Researcher: The target is an FHA domain-containing protein from Pseudomonadota: MAILAQLVDDVVVSKFDLKPGQLTIGRHPDNDVMIDDISVSGHHAVIEVVSSKYLDGALEFFIVDKGSKNGTFINEQSVNERERLVDGDVVRLAWNKFKLIDDGGNQLASTAHVLQ

The starting binder is a nanobody, numbered sequentially along its chain: EVQVVESGGGLVQPGGSLRLSCAASGFTLSFSKIWIAWYRQAPGNQHERVAIIKSDDSTTYRDSVKGRFTISRDNAKNTGYLQMNSLKSEDTAVYYCATVETYDENGEYFSIYWGQGTQVTVSS

Predicted structure:
Amino acid sequence: MAILAQLVDDVVVSKFDLKPGQLTIGRHPDNDVMIDDISVSGHHAVIEVVSSKYLDGALEFFIVDKGSKNGTFINEQSVNERERLVDGDVVRLAWNKFKLIDDGGNQLASTAHVLQ
Amino acid sequence: EVQVVESGGGLVQPGGSLRLSCAASGFTLSFSKIWIAWYRQAPGNQHERVAIIKSDDSTTYRDSVKGRFTISRDNAKNTGYLQMNSLKSEDTAVYYCATVETYDENGEYFSIYWGQGTQVTVSS
């Protein structure tokens, strides 16, 4: 399973499921993810979610900047039009941060941290 | 001045129905050009969009309510509605009407006007 996690001060405040299709992000209520921040464009960006041709059940992710005024960034690098996203990437729309979390990792390391 | 007032919330048993109303006035544009959205917020959660109806009457619903909720509008009465059927405990929240007045063709200049909310509680 994959989610887009919204971050405020590095704390997850919201989660949005990523399913095949598109997730629209912007200030206008027409978006699937509405950001109430004047620095965000009305229709700022889109996350495209595509089923992988190479690994059954896997998803591929892309972010598309829709001509935003203040930009879309992956790990602080500017997105021109369309860029690939991978697990752990931090996406920033203007000053609003999100993290892509794609469940495909081994949970054994997380269990090993659950100690007294 | 723009005013947005929700009504129709209350306590209902699971499987029951409620109809929320959103009475709104004072826009610069005709009400027929206003978009109407319903958001909800449960304690400890962020607002989530439940449904939206645009000026051309096209609608979009959150997946978890699709088939159970119907958004509609009556432009002659300056009122939007959310018909909620087959209610579940997970639908318990404060429901807010958001009205959107868009001033440009590209949708970059707009105002959002919120009501104060109406409580919906689904409990046996």
């Amino acid at each position: 399973m994959a989610i887009l996690a919204q971050l405020v001060d590095d704390v997850v405040v919201s989660k949005f499921d990523l399913k095949p299709g598109q997730l629209t992000i912007g200030r206008h209520p027409d978006n699937d993810v509405m950001i109430d921040d004047i620095s965000v464009s009305g229709h700022h960006a889109v996350i495209e979610v595509v089923s992988s041709k190479y690994l059954d059940g896997a998803l591929e992710f892309f972010i598309v900047d829709k001509g935003s005024k203040n930009g879309t960034f992956i790990n602080e690098q500017s997105v021109n039009e369309r860029e690939r996203l991978v697990d752990g990437d931090v996406v920033r729309l203007a000053w609003n941060k999100f993290k892509l979390i794609d469940d495909g990792g081994n949970q054994l390391a997380s269990t090993a941290h659950v100690l007294q | 001045e723009v005013q947005v007032v929700e009504s129709g919330g209350g306590l209902v048993q699971p499987g029951g129905s409620l109809r929320l109303s959103c009475a709104a006035s004072g826009f610069t544009l005709s009400f027929s050009k206003i978009w109407i959205a319903w958001y909800r917020q449960a304690p400890g959660n962020q607002h989530e969009r439940v449904a939206i109806i645009k000026s051309d009457d096209s609608t979009t619903y959150r997946d978890s309510v699709k088939g159970r909720f119907t958004i509609s509008r009556d432009n002659a009465k300056n009122t939007g509605y959310l018909q909620m059927n087959s209610l579940k405990s997970e639908d318990t929240a404060v429901y807010y009407c958001a009205t959107v007045e868009t001033y440009d063709e590209n949708g970059e200049y707009f105002s959002i006007y919120w009501g104060q909310g109406t409580q919906v509680t689904v409990s046996s």

How does it sit?

Modeller: All structures and outcomes here come from computation, not experiment. The nanobody covers the target's loop from Arg27 to Asp32. In CDR3, Val100, Phe110 and Ile112 gather around target His28 and Pro29. Binder Trp35 and Lys54 meet target Asp30, while framework Arg49 hydrogen-bonds to the loop's backbone. This design is our first incumbent, the one each mutant is built on and compared with until it is beaten.

Researcher: Is I112W worth making in the binder?

Modeller: Probably not; binding is predicted to fall. Ile112 rests against target Pro29, and the mutant cannot be placed reliably. Tryptophan may be too bulky there.

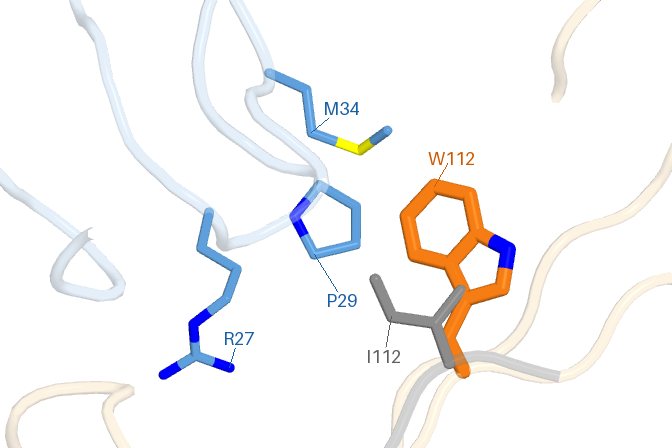
I112W beside target Arg27, Pro29 and Met34, with the old side chain gray, the new one orange and target residues blue. The close-ups each come from a single predicted structure, whose polar contacts are dashed; the text counts only contacts that most of the models share.

Researcher: Will the target be bound less tightly after I52Y/Y109D?

Modeller: Yes, less tightly, by prediction. Ile52 in CDR2 touches target Pro29, while Tyr109 in CDR3 has no lasting contact. The mutant's position is uncertain, and neither substitution can be blamed separately.

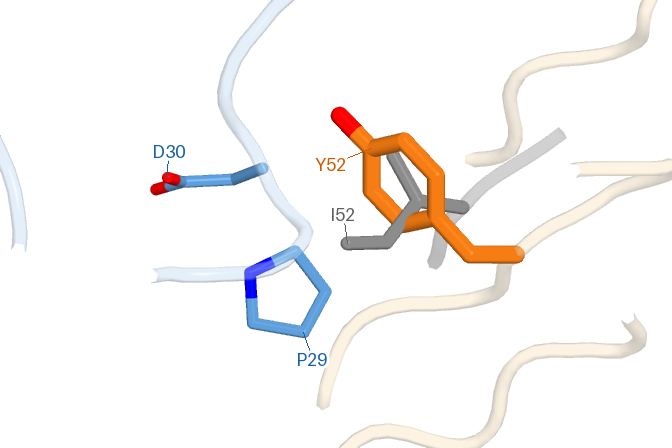
I52Y beside target Pro29 and Asp30.

Researcher: W35Y/F110T: good idea or bad idea for binding?

Modeller: Bad idea; predicted binding drops. Trp35 in CDR1 lies against target His28 and Asp30, and Phe110 against target Arg27, His28 and Gly42. Shrinking both could cost packing, but no dependable arrangement emerges to show which matters.

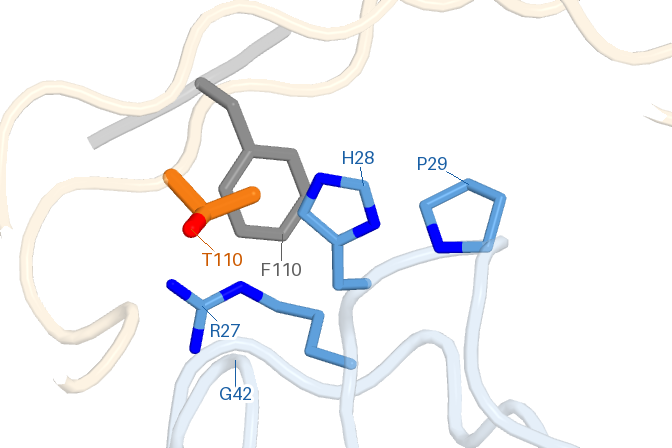
F110T beside target Arg27, His28, Pro29 and Gly42.

Researcher: Does the F110D mutant hold on to the target more tightly?

Modeller: Seemingly not; its modelled grip loosens. Its contacts are unresolved, but a small, charged aspartate probably cannot replace the broad ring covering target Arg27 and His28, even with that positive arginine nearby.

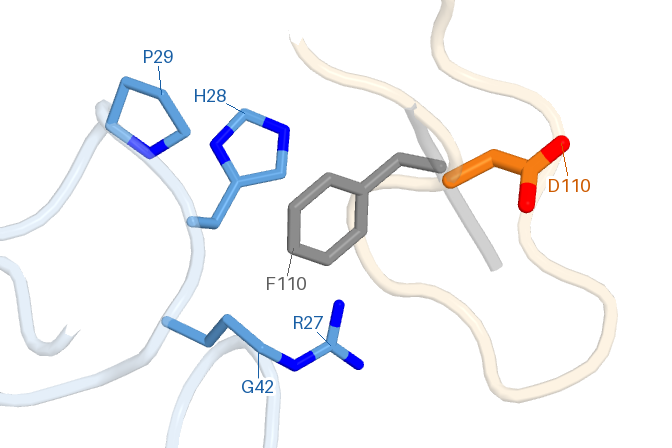
F110D laid onto the earlier design's pose, beside target Arg27, His28, Pro29 and Gly42.

Researcher: Does G107E weaken or strengthen binding?

Modeller: Neither; predicted binding is steady. Gly107 in CDR3 only grazes target His28, Gly42 and His43. Glutamate reaches both histidines and hydrogen-bonds to His43, but brings its negative charge close to target Asp30. Those effects may cancel.

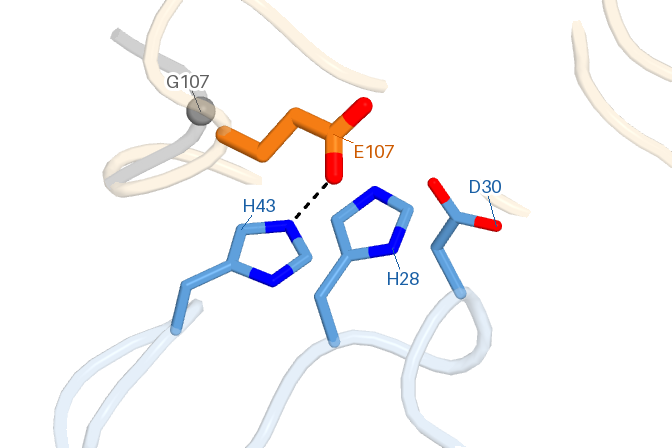
G107E beside target His28, Asp30 and His43.

Researcher: Does T102D enhance binding?

Modeller: No, binding is expected to be unaltered. Threonine and aspartate both hydrogen-bond to target His28 from this CDR3 position, so the added charge seems to offer nothing extra.

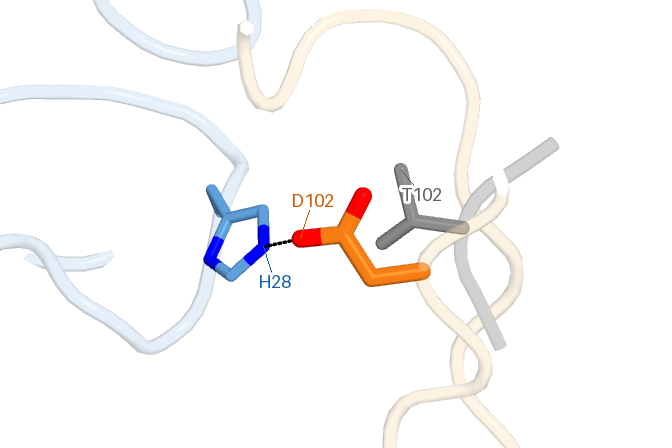
T102D beside target His28.

Researcher: I'm thinking about N106E/I112T. Worth it?

Modeller: Probably not; binding is predicted to fall. Asn106 in CDR3 merely brushes target His43, whereas Ile112 gives target Pro29 a nonpolar partner. Threonine may serve that ring less well, but the mutant has no trustworthy placement and the substitutions come together.

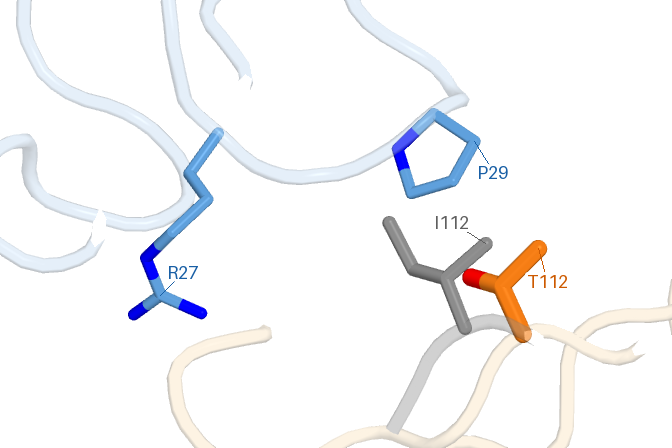
I112T beside target Arg27 and Pro29.

Researcher: Will the target be bound less tightly after G107K?

Modeller: No, about equally tightly in the prediction. Where glycine hardly reached, lysine lies along target His28 and His43 and forms a salt bridge with Asp30. Neither charge helps at this position, perhaps because pinning down a flexible, charged chain offsets its contacts. The starting design remains the incumbent.

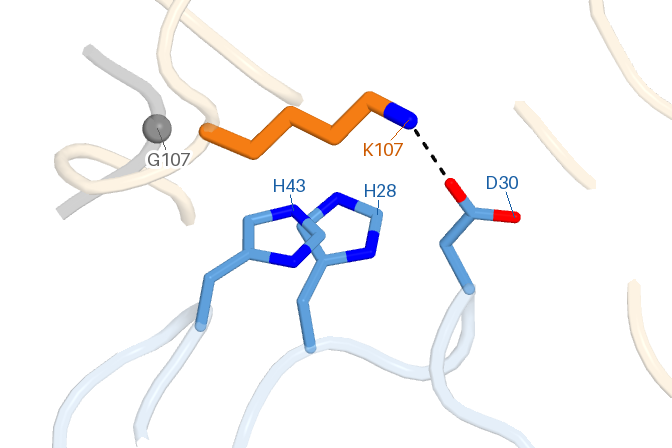
G107K beside target His28, Asp30 and His43.

Researcher: Is T60K/G107Y a good or bad idea for binding?

Modeller: Good idea; predicted affinity rises, and this becomes the incumbent. Thr60 in CDR2 had no stable contact, but lysine pairs with the charge of target Asp30 and hydrogen-bonds to its backbone. Tyr107 spreads over target His28, Asp30 and His43, offering surface that glycine lacked. Meanwhile, binder Glu108 gains contacts with target Arg27 and Ser41, and Phe110 leaves target Gly42. Either substitution, or both, could be responsible.

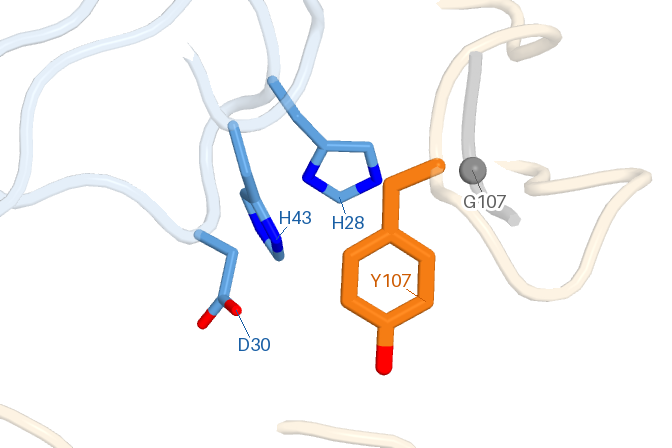
G107Y beside target His28, Asp30 and His43.

Researcher: Does adding E108Y make it hold on more tightly?

Modeller: Seemingly not; its computed grip stays similar, so Glu108 stays. Tyrosine gives up this CDR3 residue's salt bridge and hydrogen bond to target Arg27, its contact with Ser41 and its bond to the Gly42 backbone. In possible compensation, binder Tyr107 hydrogen-bonds to target Asp30, and both Tyr107 and Phe110 reach target Gly42.

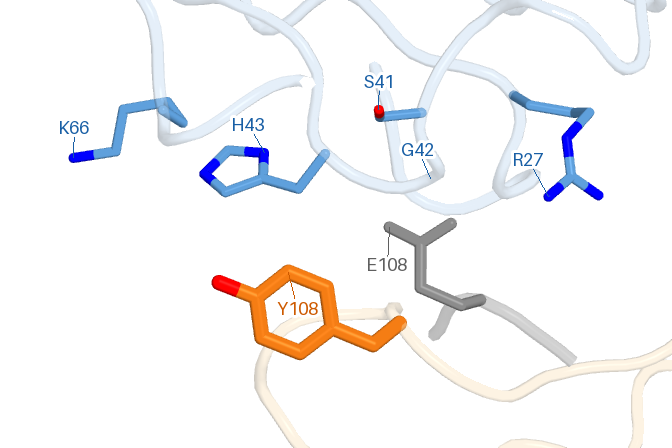
E108Y beside target Arg27, Ser41 and Gly42.

Researcher: Does F110T alone weaken or strengthen the incumbent's binding?

Modeller: It weakens predicted binding sharply. Phe110 now spans target Arg27, His28 and Pro29, and with threonine no convincing complex emerges. As with aspartate, losing the large ring is the likely cause.

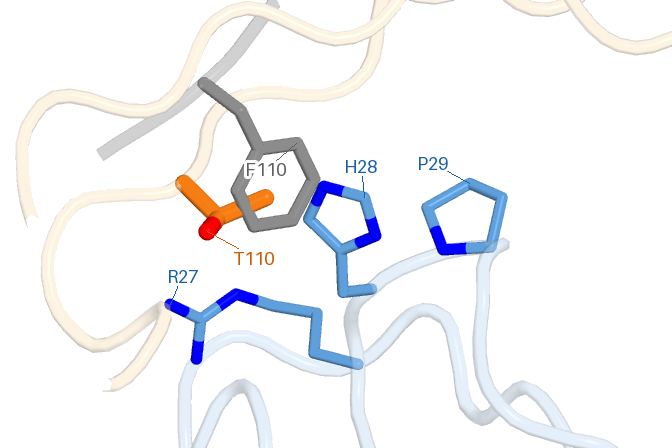
F110T beside target Arg27, His28 and Pro29.

Researcher: Does W35Y alone enhance binding?

Modeller: Yes, it is predicted to, and it joins the incumbent. Tyrosine keeps tryptophan's contacts with target His28 and Asp30. Binder Ile52 gains contact with that aspartate, Lys54 loses its salt bridge to it, and framework Tyr39 leaves target Met34. These shifts don't clearly explain the gain. In hindsight, F110T probably hurt the earlier pair, though the background differed.

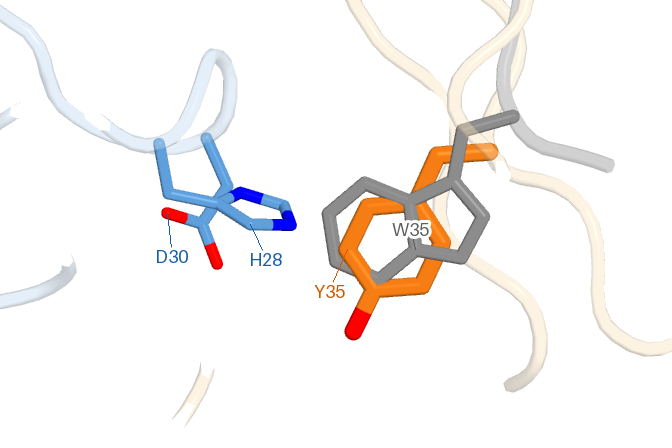
W35Y beside target His28 and Asp30.

Researcher: Would E108D/S111K be worth it?

Modeller: Probably, yes. A gain in binding is predicted, and both substitutions carry forward. The shorter Asp108 still bonds through its backbone to target Arg27, and to the backbone of target Gly42, but loses the Arg27 salt bridge and Ser41 contact. Neither serine nor lysine at CDR3 position 111 consistently touches the target. The contacts leave this gain unexplained, and neither substitution earns separate credit.

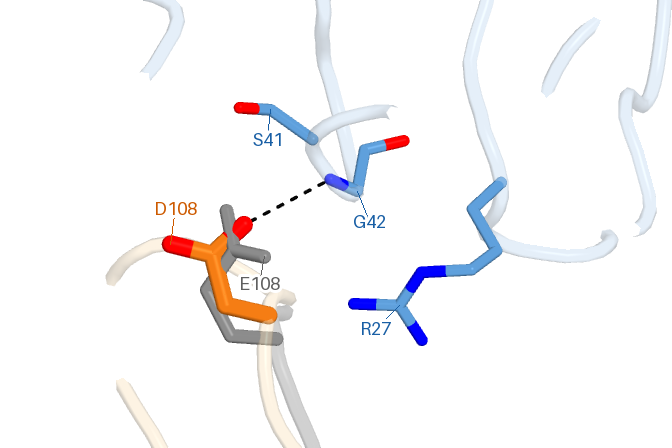
E108D beside target Arg27, Ser41 and Gly42.

Researcher: Will the target be bound less tightly after F110I?

Modeller: Yes, far less tightly, according to the prediction. Phenylalanine covers target Arg27, His28 and Pro29, whereas the isoleucine mutant finds no reliable fit. Being hydrophobic is apparently not enough; the ring's size or flat face seems to matter.

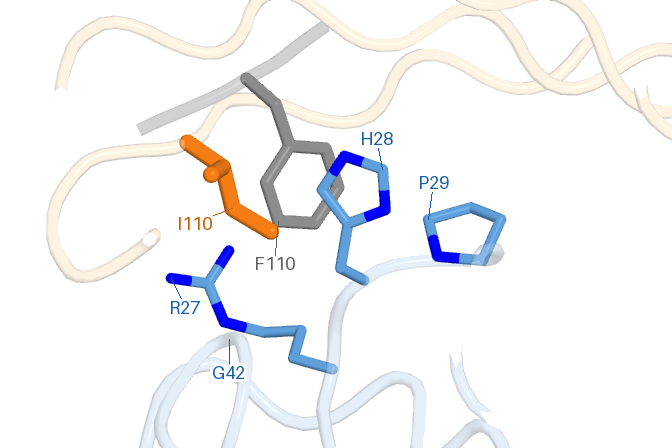
F110I beside target Arg27, His28, Pro29 and Gly42.

Researcher: And K54E, good or bad for binding?

Modeller: Bad; predicted binding drops steeply. Lys54 in CDR2 still lies against target Asp30, even without its salt bridge. Glutamate puts a second negative charge there, and the two probably repel.

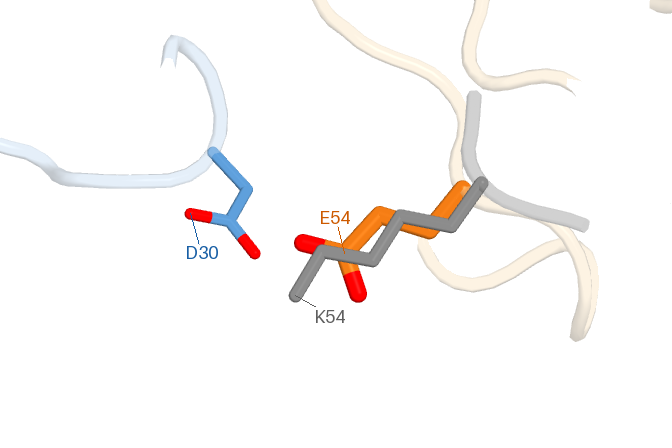
K54E beside target Asp30.

Researcher: Does the I52W/D108N mutant hold on more tightly?

Modeller: Seemingly not; its modelled grip loosens greatly. Trp52 loses isoleucine's contact with target Asp30, while Asn108 keeps aspartate's hydrogen bonds. Binder Tyr35 shifts from target His28 to Pro29, and Arg49 gains a bond to the backbone of target Asp32. Bulk at position 52 may disturb the fit, but the lost charge at 108 could also contribute.

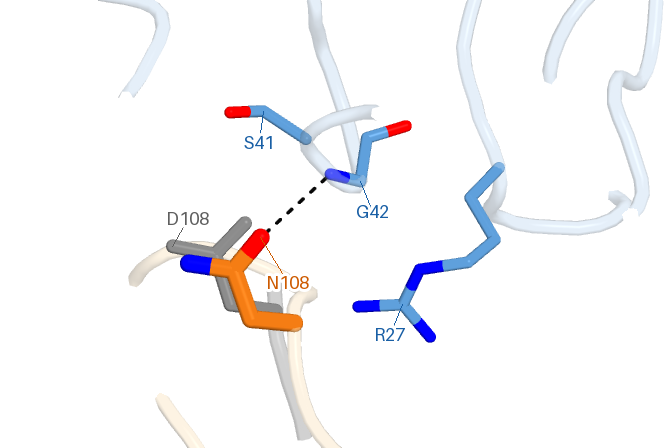
D108N beside target Arg27, Ser41 and Gly42.

Researcher: Which design comes out best overall?

Modeller: The one carrying W35Y/T60K/G107Y/E108D/S111K. It is predicted to bind far better than the start, with moderate confidence in its interface. Its sequence is: EVQVVESGGGLVQPGGSLRLSCAASGFTLSFSKIYIAWYRQAPGNQHERVAIIKSDDSTKYRDSVKGRFTISRDNAKNTGYLQMNSLKSEDTAVYYCATVETYDENYDYFKIYWGQGTQVTVSS

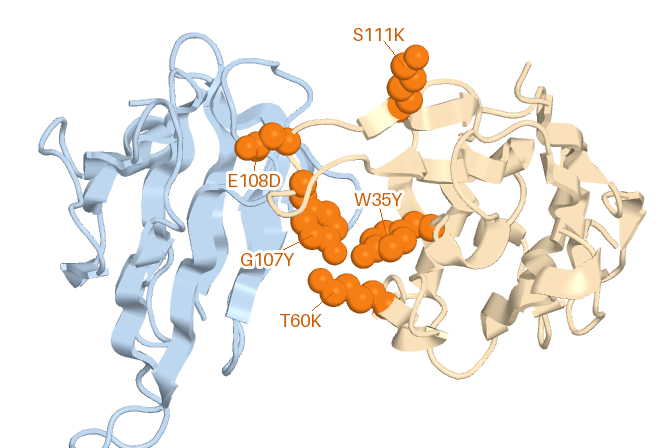
The whole final complex, with the target pale blue, the binder pale orange and side chains that differ from the start as orange spheres.

Researcher: What does this target want from a binder?

Modeller: The predictions favor aromatic rings around target His28. Phe110 has the clearest support, tyrosine beats tryptophan at binder position 35, and Tyr107 is supported only together with Lys60. Binder Val100 and Ile112 supply modest nonpolar side chains against target Pro29.

They also favor positive residues facing the target's acidic patch: Lys54 sits beside target Asp30, and Lys60 bonds to that residue's backbone while now pairing with target Asp32. Around these, binder Arg49, Thr102 and Asp108 provide hydrogen bonds, and Asp63 pairs with target Lys19. Asp108 is supported as an improvement only alongside Lys111.

The predictions argue against giving up the ring at binder position 110, placing an acid at 54 or putting tryptophan at 112. Large aromatics at 52 and threonine at 112 also look unfavorable, though they appear only in paired substitutions. Extra contacts alone, as with glutamate or lysine at 107, need not improve predicted binding.